# Reading a nanobody interface on a Lentibacter UPF0102 protein

A helix glutamate, its charge set between a mostly nonpolar stretch and a leucine-bearing loop, marks the site studied here on UPF0102 protein SAMN05444486_101672 from Lentibacter. The binder is a 124-residue nanobody, numbered sequentially rather than by an antibody scheme. All structures and binding effects here are computed, not measured.

Target sequence: METKILPKKTTSARQRGATAYHAGLAAESIAQRHYEQAGYTLLVQRWRGKAGEIDLIFSKNDETVFVEVKRARDFSQAVERIGPAQMVRIATAAEEYAARLPKGLLSSMRIDVALVNGTGACHVVKNAFGA

Starting nanobody: QVQLQESGGGLVQAGGSLRLSCAASGRTFSDYSVGWFRQAPGKEREFVAAITAIVSSTYDADSVKGRFAISRDNAKNTVYLQMNSLKPEDTAVYYCAAVNIFTSLNPAERKYYWGQGTQVTVSS

A model of the two together, with the target as the first chain:
Amino acid sequence: METKILPKKTTSARQRGATAYHAGLAAESIAQRHYEQAGYTLLVQRWRGKAGEIDLIFSKNDETVFVEVKRARDFSQAVERIGPAQMVRIATAAEEYAARLPKGLLSSMRIDVALVNGTGACHVVKNAFGA
Amino acid sequence: QVQLQESGGGLVQAGGSLRLSCAASGRTFSDYSVGWFRQAPGKEREFVAAITAIVSSTYDADSVKGRFAISRDNAKNTVYLQMNSLKPEDTAVYYCAAVNIFTSLNPAERKYYWGQGTQVTVSS
Repeated sequence: METKILPKKTTSARQRGATAYHAGLAAESIAQRHYEQAGYTLLVQRWRGKAGEIDLIFSKNDETVFVEVKRARDFSQAVERIGPAQMVRIATAAEEYAARLPKGLLSSMRIDVALVNGTGACHVVKNAFGA
Repeated sequence: QVQLQESGGGLVQAGGSLRLSCAASGRTFSDYSVGWFRQAPGKEREFVAAITAIVSSTYDADSVKGRFAISRDNAKNTVYLQMNSLKPEDTAVYYCAAVNIFTSLNPAERKYYWGQGTQVTVSS
């Protein structure tokens, strides 16, 4: 159960590591709820392909949506902070997942970035690697 | 831009084998995911097999699983489809298609490069 949510204490590396891990899980949960409230169905969390891990994968209207969740204090320009290597990893992994679907490489797919700040606000950048 | 040329089609008896090739020119093929699709007269185009960019993960449609195998030779800029245990139902024009992983991932905006197709006819 929990150690619930460990209370903050003075700065130790173990406590900072535990706090960062819980903050990451909270951000993914916040993003998941945001998408589900918008009518998306969760297919899988933290899916791993040969190229890397995708945080969340959803379906809606025969489109498969791959979501990278990022914590950000300032949402402006946050997409520009995703570097080329990470874009390649995410896109390659997304194609691995989509290619096994019935339509193969013609499967409808979209890659979004979900930004979550310290107050729990969630902002989605749809088609983050598209024009 | 990349241009694709299929080859290796032909007439074969049921139970036989063929190997199709999809040769690329213009750009290095390793950054492309490549798929084979087929279309019989009067039918919609059907996914057959795919090999993904960079990591080369492979996938086959259920209708050909266990009989067809896709592979890639990046040094020759060529993707192959080995077709075994062929059935009359496999008769179709086979097309290869490539999509660069770095272009748009929006389905309406993805740029697919298609070959001209090669006919496969399986007689009973």

Each variant adds one mutation to the incumbent, the best design so far, and is compared with it.

## Y112→F

In CDR3, binder Y112 packs against target L106 and hydrogen-bonds to the backbone of target L105. What does removing its hydroxyl do?

Prediction: The variant is a better predicted binder and becomes the incumbent. F112 contacts both leucines, binder R110 takes over the backbone bond, and binder N106 reaches target G130. A fully nonpolar ring probably suits the leucine pair better.

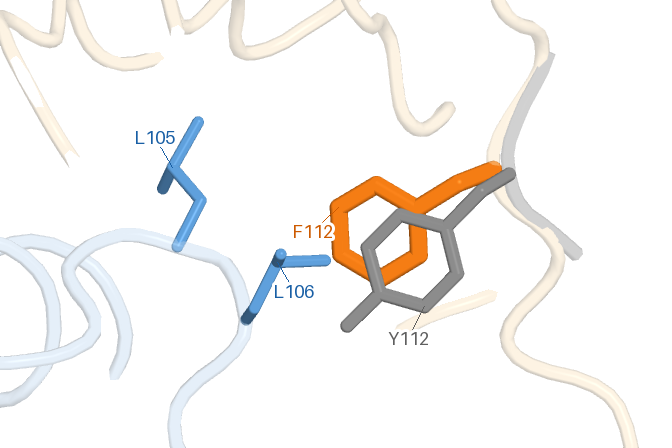
Y112→F beside target L105 and L106, with the old side chain gray, the new one orange and target residues blue. In every panel, a dashed line is a polar contact in that particular model; some don't hold up in repeat predictions, and the text doesn't count them.

## N106→S

Binder N106, in CDR3, rests on target G130. How does a shorter polar residue fare?

Prediction: Predicted affinity decreases sharply, so N106 stays. Serine only grazes target M109 and N127, and binder P107 loses contact with target R110. These small changes hardly explain the drop; asparagine may help shape the loop.

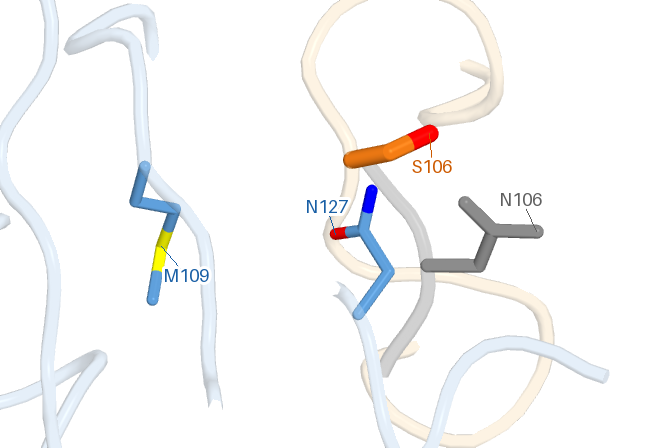
N106→S near target M109 and N127, with the old binder laid onto the new pose.

## I101→V

Binder I101, also in CDR3, lies against target A91, T92 and E95. Does one carbon fewer matter?

Prediction: Predicted affinity is about the same, and I101 is kept. Valine touches the same three residues, suggesting that either branched side chain covers this part of the helix.

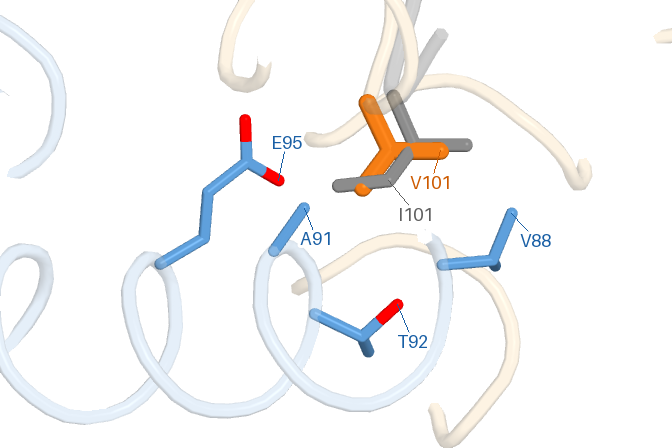
I101→V with target V88, A91, T92 and E95.

## F102→M

In CDR3, binder F102 contacts target V88. What happens when a flexible chain replaces the ring?

Prediction: The predicted effect is neutral, leaving the incumbent in place. Methionine also meets V88, so this nonpolar contact seems not to require aromaticity.

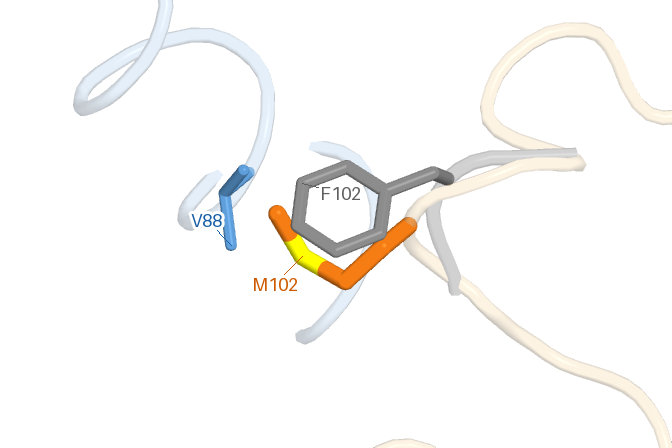
F102→M next to target V88.

## Y59→P

Binder Y59, in CDR2, hydrogen-bonds to the backbone of target E96 and packs against E96, A99 and R100. What does proline do here?

Prediction: Predicted binding barely changes, and Y59 remains. Proline keeps the A99 and R100 contacts, while binder positions 52, 57 and 59 all lose hold of target E96. Binder P107 leaves target R110, and binder I54 gains target T92. The bonds to E96 may be worth little, since water can replace them.

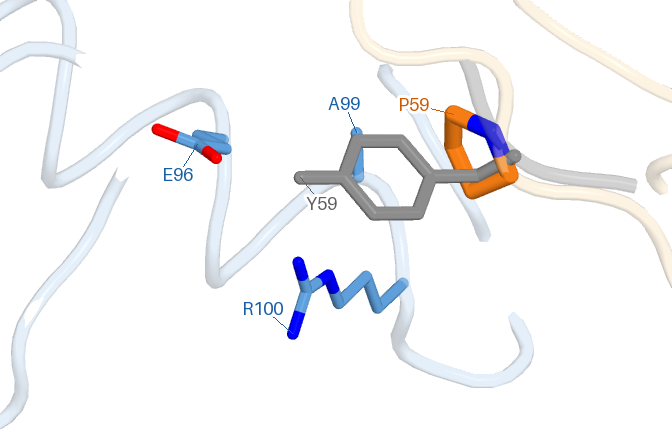
Y59→P with target E96, A99 and R100.

## A50→F

Binder A50, in CDR2, touches target L105. How does a large ring compare with its methyl group?

Prediction: This is a far poorer predicted binder, and A50 is retained. Phenylalanine adds target E95 and A99, and CDR3 gains contacts, but binder F47, T52 and V55 lose target K103, E96 and K50, respectively. The ring probably crowds the interface and shifts its neighbors.

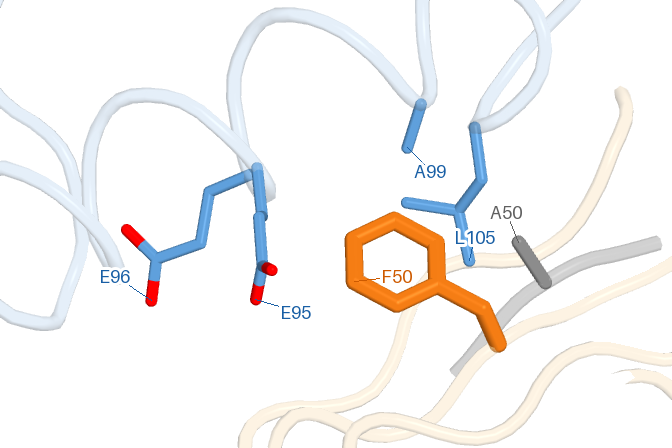
A50→F among target E95, E96, A99 and L105.

## T52→I

In CDR2, binder T52 packs against target E96. What follows from swapping it for a larger, nonpolar branched residue?

Prediction: The mutation is predicted to boost binding and joins Y112→F in the incumbent. Isoleucine contacts both target E95 and E96, and binder Y59 now hydrogen-bonds to the E96 side chain. Glutamates have nonpolar stems beneath their charged tips, and isoleucine likely fits snugly against them.

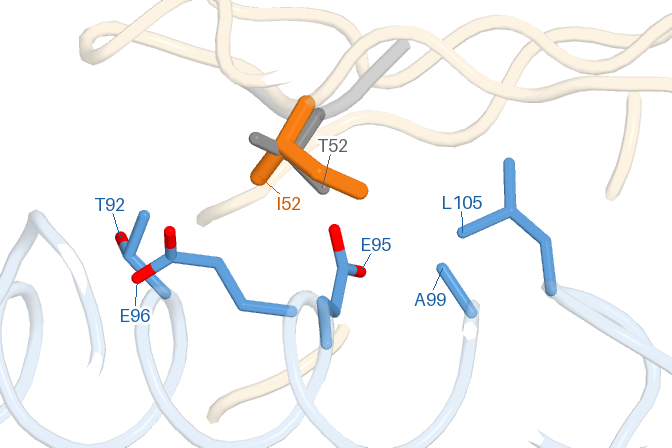
T52→I with target T92, E95, E96, A99 and L105.

## L105→G

The binder's own L105, in CDR3, packs against target M87 and F129. What if its side chain is removed?

Prediction: Predicted affinity holds about level, so leucine stays. Glycine forms a backbone-to-backbone hydrogen bond with target G130, and CDR3 gains contacts with target A91, S107 and I111. Binder I101 loses target T92, binder N106 loses G130, and the salt bridge from binder R110 to target E95 breaks. The gains and losses may cancel.

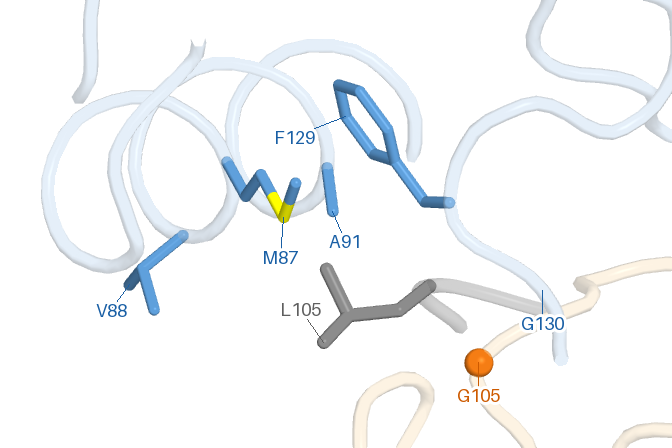
Binder L105→G near target M87, V88, A91, F129 and G130.

## L105→F

Binder L105 again starts against target M87 and F129. How does phenylalanine perform?

Prediction: The variant is a comparable predicted binder and is not adopted. The ring keeps both contacts and adds target V88, yet the extra nonpolar contact brings no evident benefit.

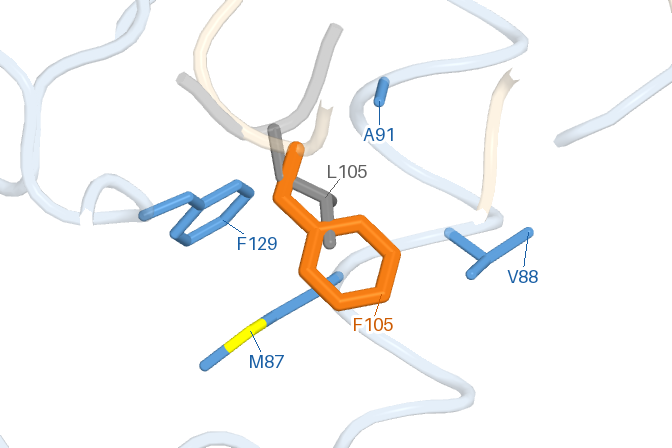
Binder L105→F with target M87, V88, A91 and F129.

## F112→H

Binder F112, in CDR3, covers target L105 and L106. What does a smaller, polar ring change?

Prediction: The predicted effect is negative, so F112 remains. Histidine keeps L106 and bonds to the target L105 backbone in place of binder R110, but no longer packs on that leucine. Binder P107 gains target I111. As with tyrosine, polarity seems a worse match for the two leucines.

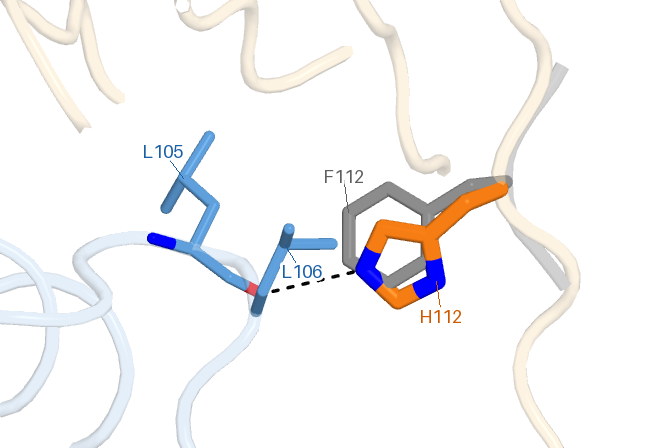
F112→H beside target L105 and L106.

## L105→Y

What happens if binder L105, which contacts target M87 and F129, becomes tyrosine?

Prediction: Predicted affinity is essentially unchanged, and the incumbent stands. Tyrosine trades both partners for target A91. With glycine, phenylalanine and tyrosine all matching leucine, this position appears permissive.

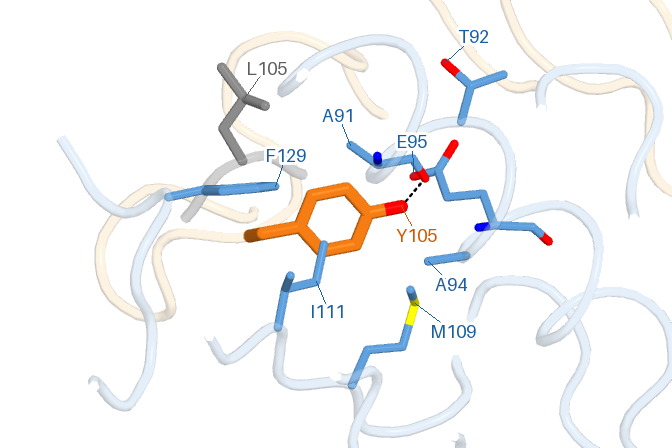
Binder L105→Y near target A91, T92, A94, E95, M109, I111 and F129.

## Y59→H

Binder Y59, in CDR2, now hydrogen-bonds to target E96 and packs against E96, A99 and R100. How does histidine compare?

Prediction: The mutation is predicted to leave binding much as it is, and Y59 is kept. Like proline, histidine retains A99 and R100 but gives up E96, again suggesting that this link is dispensable.

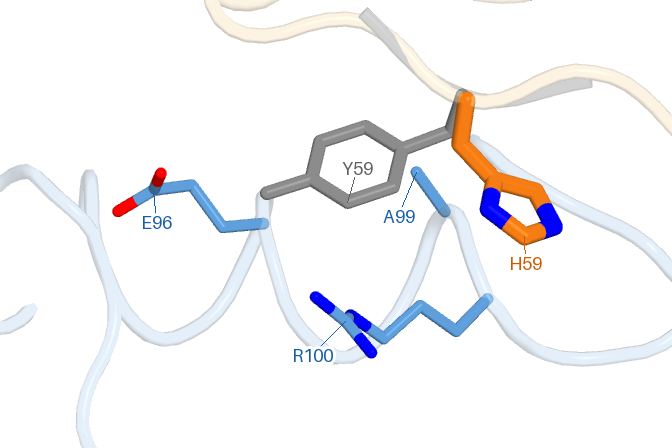
Y59→H with target E96, A99 and R100.

## I52→W

Binder I52, in CDR2, sits against target E95 and E96. What does tryptophan do there?

Prediction: It is predicted to diminish binding greatly, so I52 stays. The modelled pose is too uncertain for its contacts to be trusted. Plausibly, a space that suits isoleucine better than threonine cannot hold a double ring.

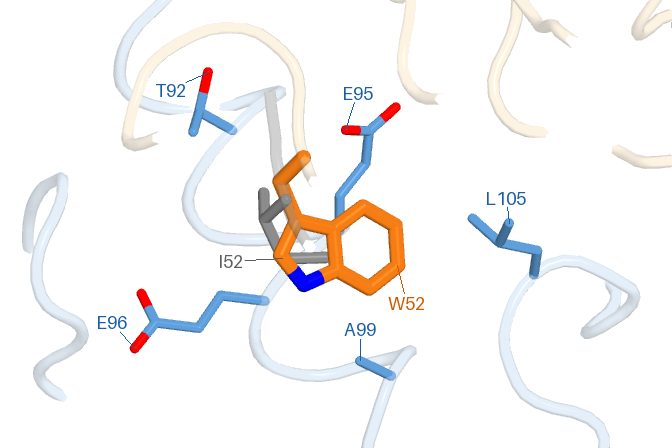
I52→W with target T92, E95, E96, A99 and L105.

## S33→L

In CDR1, binder S33 hydrogen-bonds to target E95 and touches target L105. How does a larger, nonpolar residue fare?

Prediction: The predicted effect is strongly negative, and S33 is retained. Leucine contacts E95 but cannot hydrogen-bond to it, and loses target L105. Binder S57 switches its bond from target E96 to K50, and binder E109 bonds to the backbone of target A131. The glutamate probably suffers from being covered without its polar partner, though bulk may contribute.

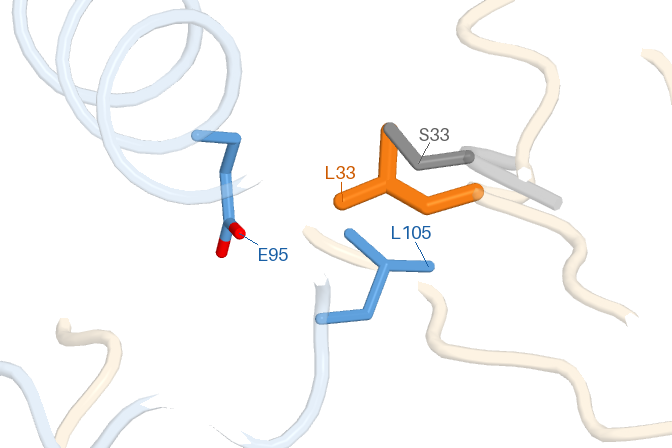
S33→L beside target E95 and L105.

## S33→A

Binder S33 bonds to target E95 through its hydroxyl and also contacts target L105. What if only that hydroxyl goes?

Prediction: Predicted affinity decreases steeply, and serine stays. Alanine keeps the L105 contact but loses the hydrogen bond. Since it adds no bulk, the missing bond is the likeliest cost shared by both mutations here.

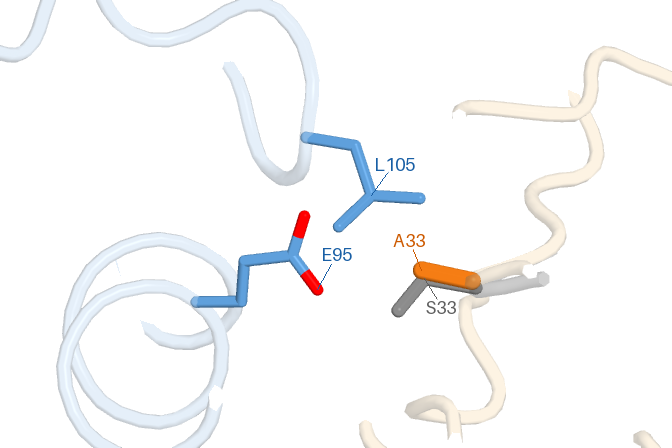
S33→A beside target E95 and L105.

## The resulting design

The best design overall carries T52→I/Y112→F. It is a far better predicted binder than the starting nanobody, and its interface is modelled with confidence.

Final nanobody: QVQLQESGGGLVQAGGSLRLSCAASGRTFSDYSVGWFRQAPGKEREFVAAIIAIVSSTYDADSVKGRFAISRDNAKNTVYLQMNSLKPEDTAVYYCAAVNIFTSLNPAERKFYWGQGTQVTVSS

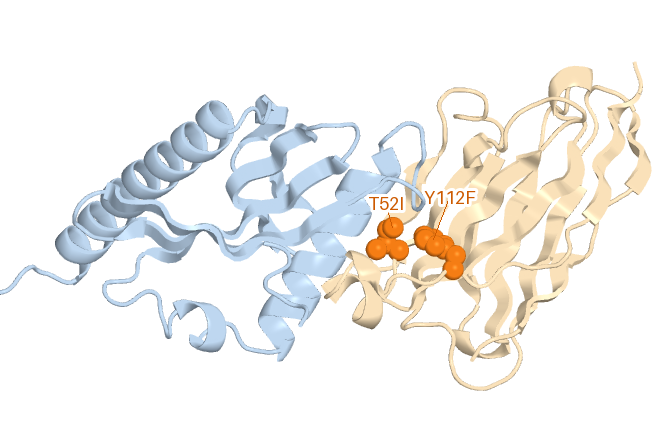
The whole final complex, with the target pale blue, the binder pale orange and side chains that differ from the start as orange spheres.

## What this target wants

The predictions favor a small hydrogen-bond donor facing target E95, supplied by binder S33. In the final model, binder S104 and R110 also pair with that glutamate. A medium, branched nonpolar residue at binder position 52 suits the stems of target E95 and E96.

Target L105 and L106 favor nonpolar partners: a small one at binder position 50 and phenylalanine at 112. Binder framework residues F37 and W114 also meet target L106, and F47 meets target K103 and G104, though none of the three is varied. Binder position 106 favors asparagine over serine, for unclear reasons.

Binder positions 59 and 105 tolerate varied side chains, while 101 and 102 accept the nonpolar replacements tried. The predictions argue against large rings at binder positions 50 and 52, polar rings at 112, and losing the hydroxyl at 33.